# Antibody variants against a Ligilactobacillus salivarius tail protein

A lone histidine sits on a helix in this stretch of a tail protein from Ligilactobacillus salivarius. The site around it mixes acidic side chains, methionines and an isoleucine flanked by glycines. The binder is an antibody Fv, made of a heavy and a light variable domain. Every structure and every verdict on binding here comes from prediction, not measurement.

Target sequence: MNSLIKLTDEAKKALQGIGLSVQDFTDKSGKMKSISDIFEMLNSHTKDMTKTQKGVLFNTLFGTTG

Starting antibody: VH: QVQLQESGPGLVKPSETLSLTCTVSGGSISDRYYAWGWIRQPPGKGLEWIGSIDSSGSTYYNPSLKSRVTISVDTSKNQFSLKMNSMTAADTAVYYCARGLRLYYDSSGRRHLSRFQYWGQGTLVTVSS VL: QSALTQPPSVSGAPGQRVAISCTGSSANIGAGSTVHWYQQLPRTAPKLLIYGNTYHFSGVPDRFSGSQSGTSASLVITGLQPEDEADYFCQSFDNSLRALVFGTGTKVTVL

Computed backbone of the complex, before any changes:
Amino acid sequence: MNSLIKLTDEAKKALQGIGLSVQDFTDKSGKMKSISDIFEMLNSHTKDMTKTQKGVLFNTLFGTTG
Amino acid sequence: QVQLQESGPGLVKPSETLSLTCTVSGGSISDRYYAWGWIRQPPGKGLEWIGSIDSSGSTYYNPSLKSRVTISVDTSKNQFSLKMNSMTAADTAVYYCARGLRLYYDSSGRRHLSRFQYWGQGTLVTVSS
Amino acid sequence: QSALTQPPSVSGAPGQRVAISCTGSSANIGAGSTVHWYQQLPRTAPKLLIYGNTYHFSGVPDRFSGSQSGTSASLVITGLQPEDEADYFCQSFDNSLRALVFGTGTKVTVL
């Protein structure tokens, strides 16, 4: 699995909460979607969140990687 | 801002087919991340999901209604529609169209069905002779 | 169908706390299906309030909060306001029925 997203139970629950699953990060051929496609998808599912909620969510999914 | 508006007859005779259309404005029905649903509410009662359709044309129906329901999309008109056959008095309800997120399935068949973010105002459909 | 059961009514004075339960089963909330909450003001369409158990939809005041535990979920309103008087519905997915299901509904009355 590509390590772009943390595969913790917390991350899986966070995805489920916005209406996504880990499978949504791959295309129909099983390859990881492009970075731009992933963020378009995340934006469409988080558009009405506050800035703070988005920050917490993205940290849960990707972590604090500098 | 996305807006949804139901249209169709308010009165349907028993055994006839209900046909409703939802017109979407302020957004595209072809957006790959949304699904478009029909929900009904009998007077003084709760909400019942009828079904949904996504931008690929995939349909998802409440199994309790599936045998008599068809949902379709017309991308050229930015509309989606409900047909429900064999109407009875028990089908009298306010019918809502709504935008949700597209339906996702994991390998176990579980569904991560989305919330319904925006709703039409609803249209009362009465089934009476 | 009563896959998700809610109390028919709850009431409170302005400023008080009310809680609305959404009791499900192992077929829905207990299987990990998330819970969404809708507010329906009189003679209007439902409006999304809380989604994914805990997230606020746009414009929802902080006094609304959602939670889930076991086979149940809860919507809590703190600092109750007159404009909160409405019907509230939970919603989830039921694996046995293979359908989206809404709760039975709760009328919140502000005294």
């Amino acid at each position: 699995m590509n390590s772009l997203i943390k595969l913790t139970d917390e991350a899986k629950k966070a995805l489920q909460g916005i209406g996504l699953s880990v499978q949504d990060f791959t295309d129909k051929s099983g390859k990881m979607k492009s970075i731009s496609d992933i963020f378009e998808m995340l934006n469409s599912h988080t558009k009405d969140m506050t800035k703070t909620q988005k920050g917490v969510l993205f940290n849960t999914l990707f972590g604090t990687t500098g | 801002q996305v807006q949804l508006q139901e249209s169709g007859p308010g009165l349907v005779k028993p055994s006839e087919t209900l046909s409703l259309t939802c017109t979407v404005s302020g957004g595209s029905i072809s957006d790959r991340y949304y699904a478009w649903g029909w929900i009904r509410q009998p007077p003084g009662k709760g909400l019942e999901w009828i079904g949904s359709i996504d931008s690929s044309g995939s349909t998802y129906y409440n199994p309790s209604l599936k045998s008599r329901v068809t949902i379709s999309v017309d991308t050229s008109k930015n509309q989606f529609s409900l047909k429900m056959n064999s109407m009875t008095a028990a089908d009298t309800a306010v019918y809502y169209c709504a935008r949700g997120l597209r339906l996702y399935y994991d390998s176990s068949g579980r569904r991560h069905l989305s919330r319904f973010q925006y709703w039409g105002q609803g249209t009362l459909v009465t089934v009476s002779s | 169908q009563s896959a998700l059961t809610q109390p028919p009514s709850v009431s409170g004075a302005p400023g008080q706390r009310v809680a609305i339960s959404c009791t499900g089963s192992s077929a829905n909330i207990g299987a990990g299906s998330t819970v969404h909450w809708y507010q329906q003001l009189p003679r209007t369409a439902p409006k999304l309030l809380i989604y994914g158990n805990t997230y606020h939809f746009s414009g929802v005041p902080d006094r609304f909060s959602g939670s889930q535990s076991g086979t149940s979920a809860s919507l809590v309103i703190t600092g109750l306001q007159p404009e909160d008087e409405a019907d509230y519905f939970c919603q989830s997915f039921d694996n046995s029925l293979r359908a989206l299901v809404f709760g039975t509904g709760t009328k919140v009355t502000v005294l």

Numbering runs sequentially along each chain and follows no antibody scheme. Antibody residues are marked heavy or light, and unmarked residues belong to the target. Each variant is built on the best design so far, and its swaps carry forward only if it ranks higher.

1. What do light Gly52Ser and His56Thr do in CDR-L2? The variant ranks lower than the start. Light Gly52 only grazes Gly17, and light His56 has little contact with Asp48 and Gln53. After the swaps, the model cannot place the antibody reliably. Serine may crowd a spot where glycine fits, but either swap could be responsible.

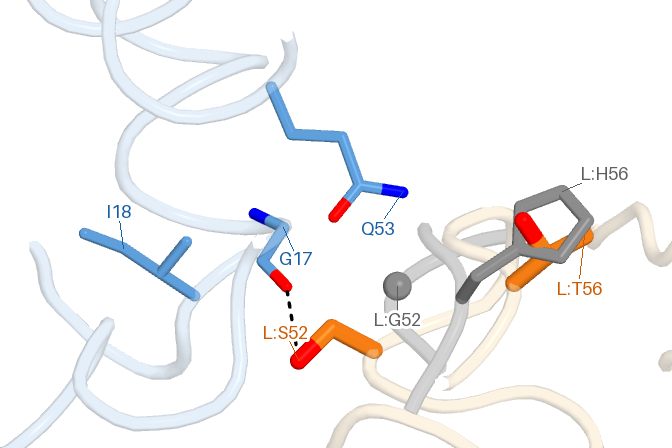
Light Gly52Ser and His56Thr, with old side chains in gray, new ones in orange, and target Gly17, Ile18 and Gln53 in blue. Dashes in these pictures mark polar contacts in a single prediction; a bond that most other predictions lack is treated as absent in the text.

2. How does heavy Arg102Gly fare in CDR-H3? It gives a far better predicted binder, which becomes the best design so far. The arginine forms a salt bridge with Asp24 but also lies near the positive Lys33, while glycine just brushes Ile18 and Gly19. Relief from repulsion, or a more flexible loop, may outweigh the lost bridge. The gain comes even though heavy Arg32 lets go of Asp37 and heavy Tyr33 of Glu40.

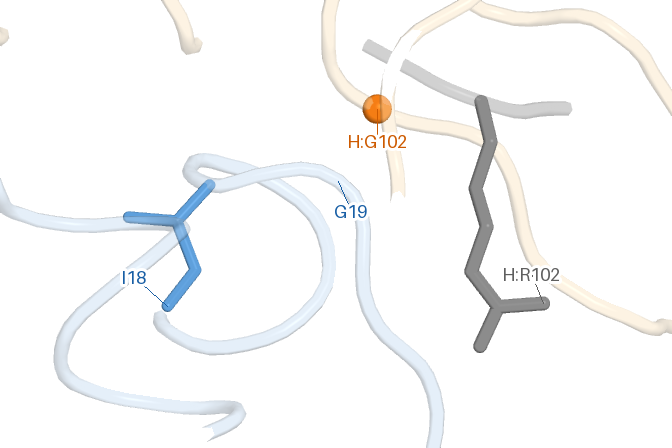
Heavy Arg102Gly near target Ile18 and Gly19, with the old binder laid onto the new pose.

3. What happens with light Tyr55Ile and Ser58Trp in CDR-L2? The modelled interaction gets much weaker. The tyrosine covers Gly17, Ile18 and Met49, whereas isoleucine reaches only Met49. Tryptophan rests on Thr50, but the serine's backbone hydrogen bond to Asp48 is gone. Heavy Tyr104 and light Tyr51 also lose packing, which suggests a disturbance spreading beyond the loop.

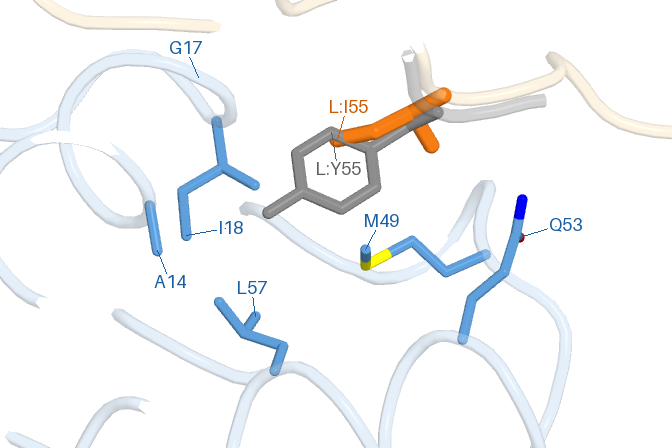
Light Tyr55Ile beside target Gly17, Ile18 and Met49.

4. Where does heavy Tyr33Asn in CDR-H1, paired with heavy Arg115Leu in CDR-H3, leave the design? It ranks far lower. In the best design so far, the tyrosine lies against Met41, Ser44 and His45. The arginine hydrogen-bonds to the backbone of Ile18 and His45 and pairs with Asp48. No dependable pose emerges for the variant, plausibly because asparagine lacks the broad ring and leucine's side chain cannot make those polar contacts.

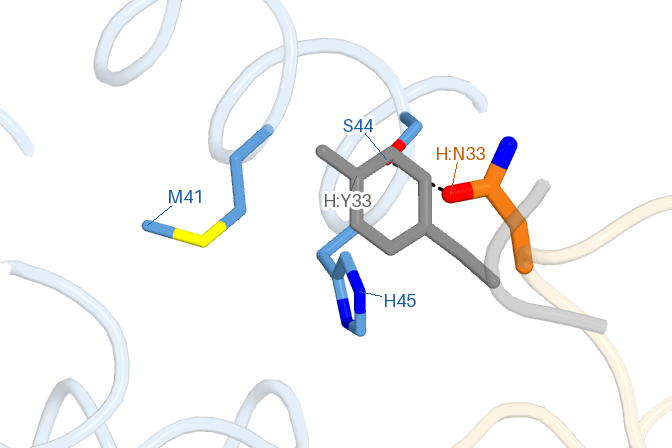
Heavy Tyr33Asn with target Met41, Ser44 and His45.

5. What about heavy Tyr33Thr with light Phe57Tyr in CDR-L2? This pair is computed to be strongly unfavorable. Threonine touches Lys47 instead of the patch around His45, while the new light tyrosine leans on Asp48 as phenylalanine does. Hydrogen bonds from heavy Arg115 to Ile18, light Gly32 to Gln16 and light Tyr51 to Asp48 disappear. Losing the heavy-chain ring seems the likelier cause, though the pairing leaves that open.

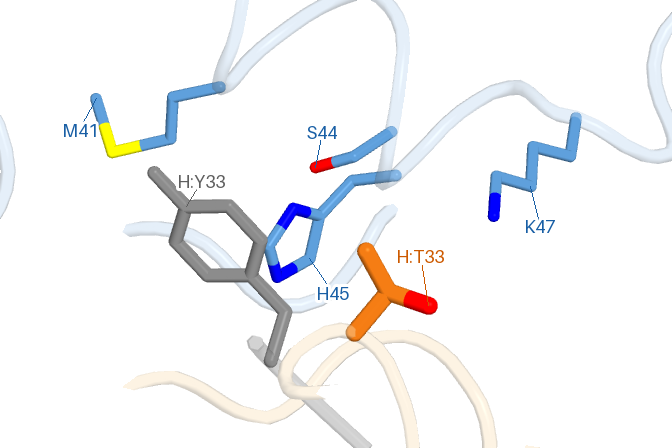
Heavy Tyr33Thr alongside target Met41, Ser44, His45 and Lys47.

6. How do two histidines compare, from heavy Tyr33His and light Thr34His in CDR-L1? The result is a poorer predicted binder. Heavy His33 hydrogen-bonds to Glu40 and lies against it and Ser44, but gives up Met41 and His45. Light His34 keeps the threonine's contact with Gln16 and adds Gly17, while light Gly32 loses its bond to Gln16. The new contacts apparently fail to make up for the old.

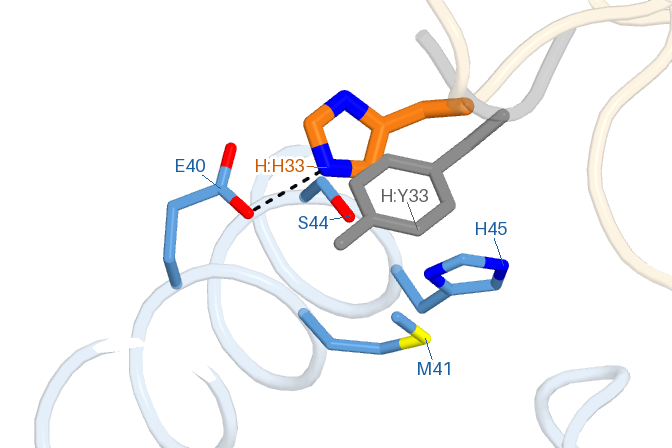
Heavy Tyr33His with target Glu40, Met41, Ser44 and His45.

7. What follows from heavy Arg115Thr and light His56Arg? Together they are predicted to impair binding severely. Threonine is uncharged and probably too short to replace the arginine's bonds to Ile18, His45 and Asp48. The light swap also removes a histidine that now hydrogen-bonds to Gln53. The variant's placement is too uncertain to show what either new side chain does.

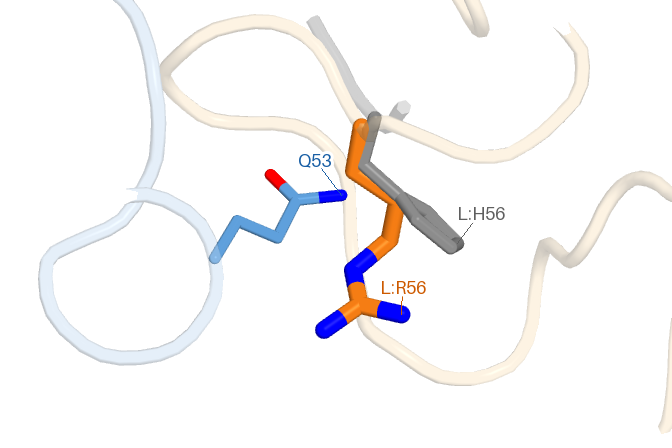
Light His56Arg and target Gln53.

8. What does light Thr34Tyr do alone? The variant ranks far lower. The compact threonine sits against Gln16, and with tyrosine in its place the model finds no convincing arrangement of the complex. This single swap accounts for the drop, perhaps because a large ring does not fit between CDR-L1 and the target helix.

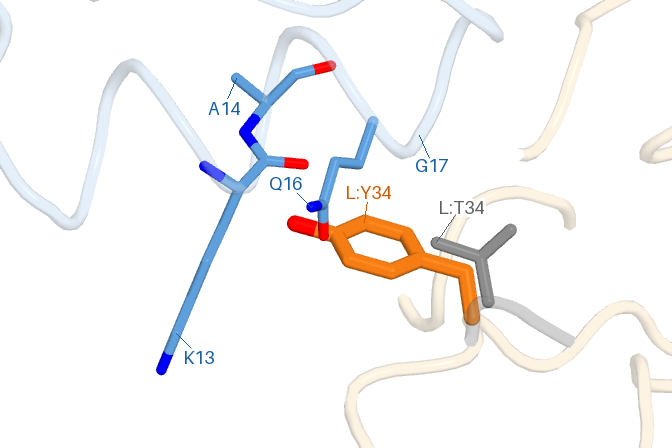
Light Thr34Tyr near target Lys13, Ala14, Gln16 and Gly17.

9. How does the design respond to heavy Gly102Ala with light His56Arg? Its modelled interaction becomes much weaker. Alanine makes no lasting contact where glycine skims Ile18 and Gly19. The arginine lacks the histidine's hydrogen bond to Gln53 and hardly meets the target, and light Tyr55 comes off Ile18. An added methyl group could reshape CDR-H3, but its effect cannot be separated from the arginine's.

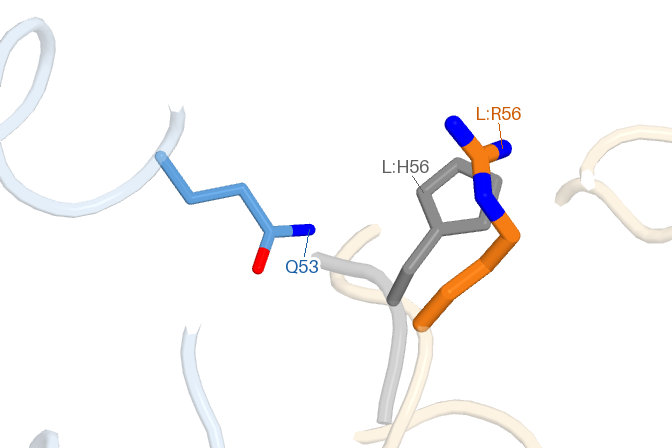
Light His56Arg shown with target Gln53.

10. What comes of the neighboring swaps light His56Gln and Phe57Arg? They are predicted to improve binding, and both carry forward. Glutamine rests against Thr50, with a backbone hydrogen bond to Gln53. Arginine preserves the phenylalanine's packing against Asp48 and adds a salt bridge, a charge match that may explain part of the gain. Elsewhere, heavy Arg32 regains Asp37 and heavy Leu103 bonds backbone to backbone with Gly19, while heavy Tyr104 leaves Gly19 and Leu20.

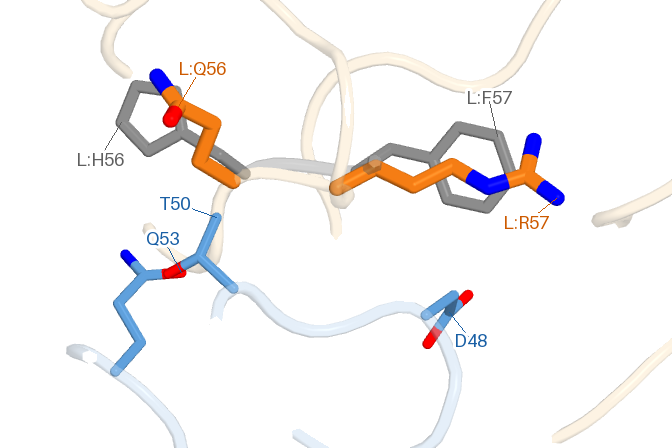
Light His56Gln and Phe57Arg with target Asp48, Thr50 and Gln53.

11. What about light Tyr55Ile again, this time with heavy Leu103Tyr in CDR-H3? The variant ranks higher and becomes the best design so far. Heavy Tyr103 retains the backbone bond to Gly19, and light Ile55 touches Gly17 and Met49 but not Ile18. Heavy Tyr105 picks up Ser21 and Asp24, and heavy Tyr33 regains Glu40. Losses include the bridge from heavy Arg111 to Asp24 and the bond from heavy Arg115 to His45. Neither swap earns sole credit, but the contrast with variant 3 suggests that isoleucine is acceptable in some settings.

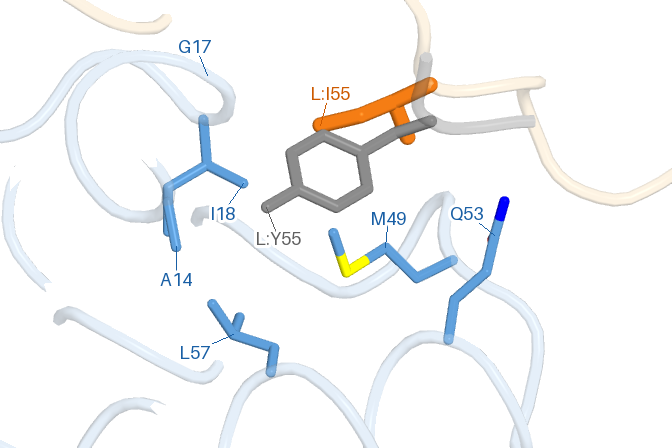
Light Tyr55Ile among target Gly17, Ile18, Met49 and Gln53.

12. How do heavy Arg32His and Tyr34Asp play out in CDR-H1? They make a far poorer predicted binder. The arginine bridges to Asp37 and Glu40, and the tyrosine lightly touches Ser44 and Lys47. Neither replacement holds a steady contact, and heavy Arg115 loses its packing against Ile18. Removing a positive charge while adding a negative one probably suits this acidic stretch badly.

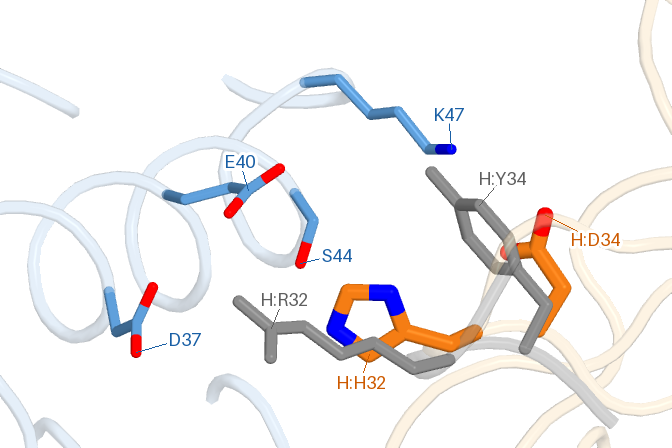
Heavy Arg32His and Tyr34Asp with target Asp37, Glu40, Ser44 and Lys47.

13. What is the effect of heavy Gln117Tyr in CDR-H3 with light Tyr51Arg in the framework? It is computed to be highly unfavorable. The glutamine scarcely reaches Asp48, but light Tyr51 lies against both Ile18 and Asp48. The variant has no trustworthy pose. Trading a ring for a charge beside the nonpolar Ile18 may be costly, as may the extra bulk in the heavy chain.

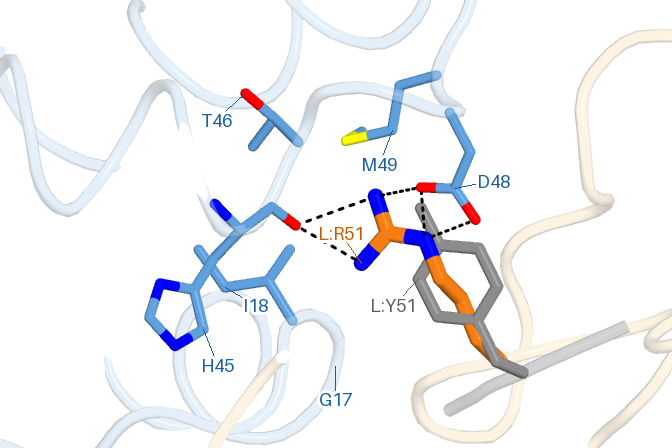
Light Tyr51Arg near target Ile18, His45, Asp48 and Met49.

14. What happens with heavy Tyr33Ala by itself? The modelled interaction gets weaker. At this stage the tyrosine spans Glu40, Met41, Ser44 and His45 and hydrogen-bonds to the backbone of Asp37. Alanine manages only a faint touch on Ser44. With no second swap involved, this is direct support for the tyrosine, whose value probably lies in covering the helix.

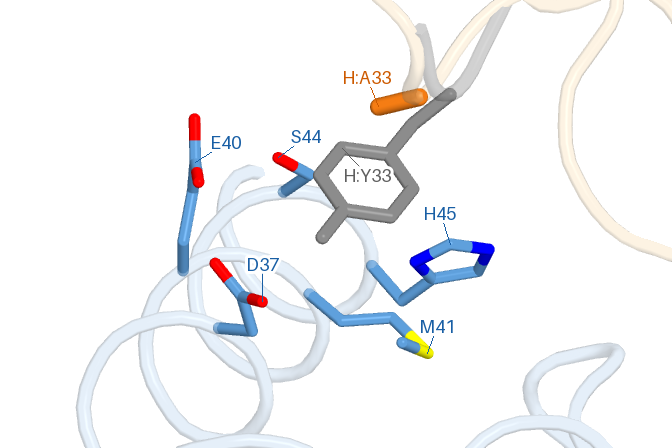
Heavy Tyr33Ala beside target Asp37, Glu40, Met41, Ser44 and His45.

15. How does heavy Arg32Tyr compare? It ranks lower. The salt bridges to Asp37 and Glu40 vanish, and tyrosine finds no stable partner. Light Ser58 also slips off Met49. As in variant 12, a ring appears to be a poor substitute for a long, positive side chain facing these carboxylates.

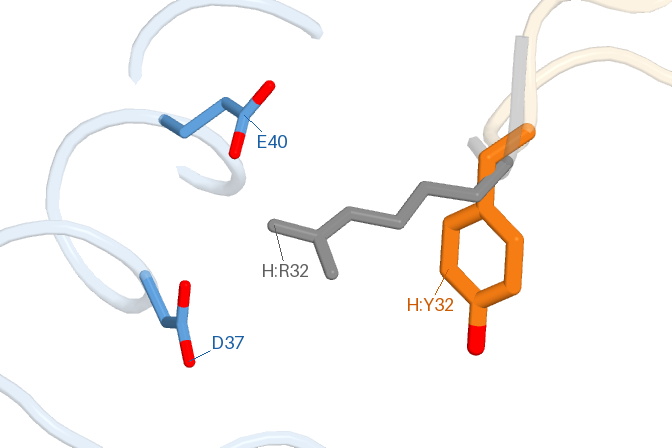
Heavy Arg32Tyr with target Asp37 and Glu40.

16. What does heavy Tyr33Arg bring? It is predicted to impair binding greatly. Despite the acidic residues nearby, arginine forms no salt bridge and keeps only Ser44 from the tyrosine's contacts. Heavy Arg115, light Ile55 and light Ser58 all lose packing as well. The drop exceeds alanine's, so arginine may unsettle the wider interface in addition to removing the ring.

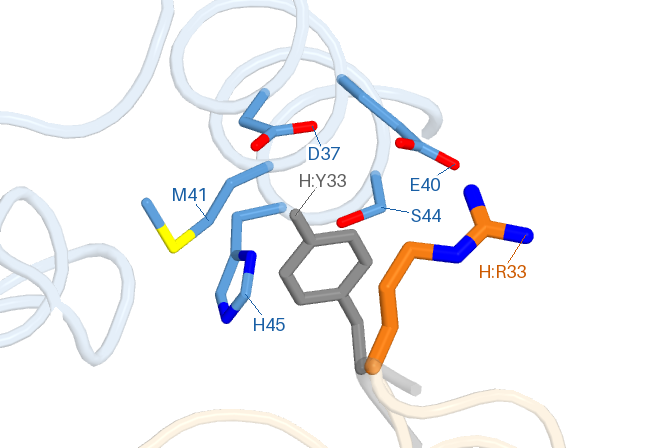
Heavy Tyr33Arg alongside target Asp37, Glu40, Met41, Ser44 and His45.

17. Where do heavy Arg115Met and light Arg57Tyr take the design? It becomes a much poorer predicted binder. Heavy Arg115 lies against Ile18 and hydrogen-bonds to its backbone, while light Arg57 pairs with Asp48. Methionine's side chain cannot donate that bond, and tyrosine cannot supply that charge. Either loss could matter, but the modelled complex is too uncertain to tell.

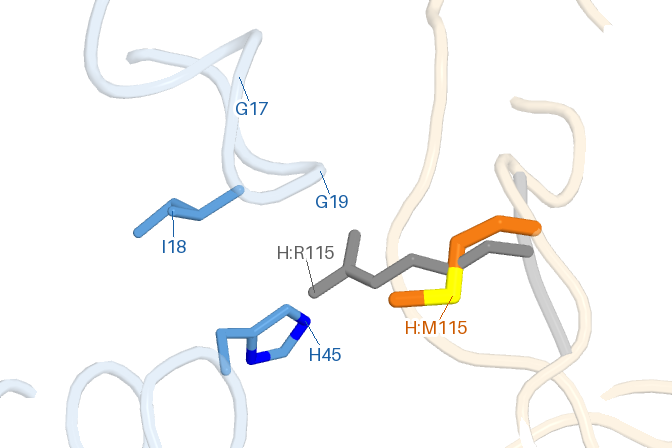
Heavy Arg115Met near target Gly17, Ile18, Gly19 and His45.

18. How does light Gly52Arg fare? The variant ranks far lower. Glycine makes only glancing contact with Gly17, and with arginine the antibody has no well-defined position on the target. Together with variant 1, this suggests that the spot has little room for a side chain, or that the loop needs glycine's backbone freedom.

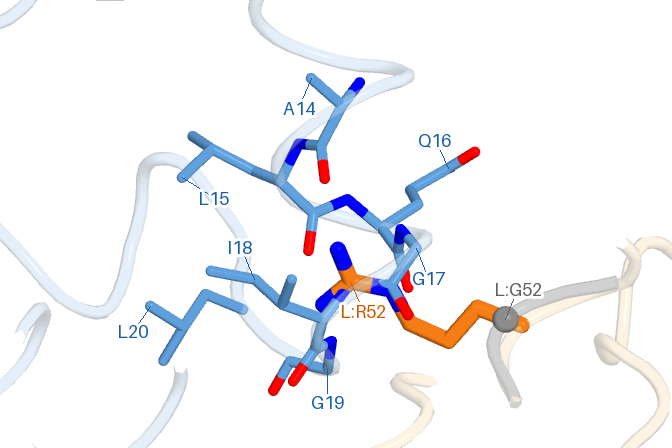
Light Gly52Arg near target Gln16, Gly17 and Ile18, with the variant laid onto the earlier design's pose.

The best design overall is variant 11, which ranks far above the start and has a confidently predicted interface. It carries heavy Arg102Gly and Leu103Tyr, plus light Tyr55Ile, His56Gln and Phe57Arg.

Final antibody: VH: QVQLQESGPGLVKPSETLSLTCTVSGGSISDRYYAWGWIRQPPGKGLEWIGSIDSSGSTYYNPSLKSRVTISVDTSKNQFSLKMNSMTAADTAVYYCARGLGYYYDSSGRRHLSRFQYWGQGTLVTVSS VL: QSALTQPPSVSGAPGQRVAISCTGSSANIGAGSTVHWYQQLPRTAPKLLIYGNTIQRSGVPDRFSGSQSGTSASLVITGLQPEDEADYFCQSFDNSLRALVFGTGTKVTVL

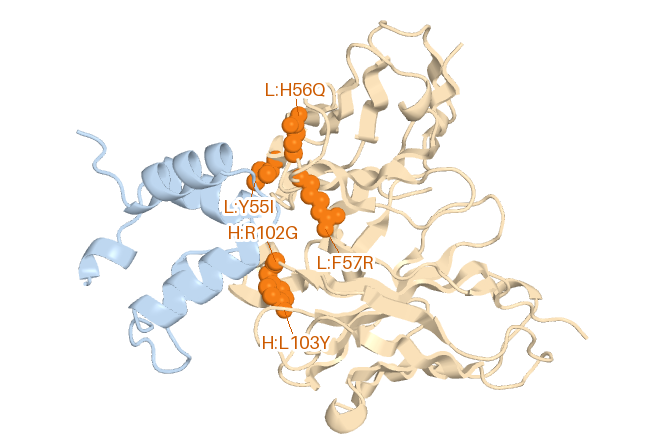
The whole final complex, with the target in pale blue, the antibody in pale orange, and side chains that differ from the start as orange spheres.

So what does this target want from a binder? On the heavy chain, the predictions favor a positive Arg32 facing target Asp37 and Glu40, and a broad Tyr33 across the helix from Glu40 to His45. They strongly prefer glycine to arginine at heavy position 102. Single swaps support all three choices. Heavy Arg115, which donates a hydrogen bond to the Ile18 backbone, also looks important, though the evidence comes from paired swaps. In the model, heavy Leu101 covers His45, the heavy Tyr103 backbone meets Gly19, and heavy Tyr105 hydrogen-bonds to Asp24.

On the light chain, the predictions favor small residues at light Thr34 and Gly52, next to target Gln16 and Gly17. Light Tyr51 and Ile55 supply nonpolar surface for target Ile18 and Met49. Light Gln56 and Arg57 are favored as a pair, reaching target Gln53 and Asp48, and the backbone of light Ser58 also bonds to Asp48.

The predictions argue against adding bulk beside Gln16 and Gly17, replacing heavy Tyr33 with a smaller or charged residue, or removing the arginines that meet Asp37, Glu40 and the Ile18 backbone. They also suggest caution with a salt bridge to Asp24 if it brings a positive charge close to the target's Lys33.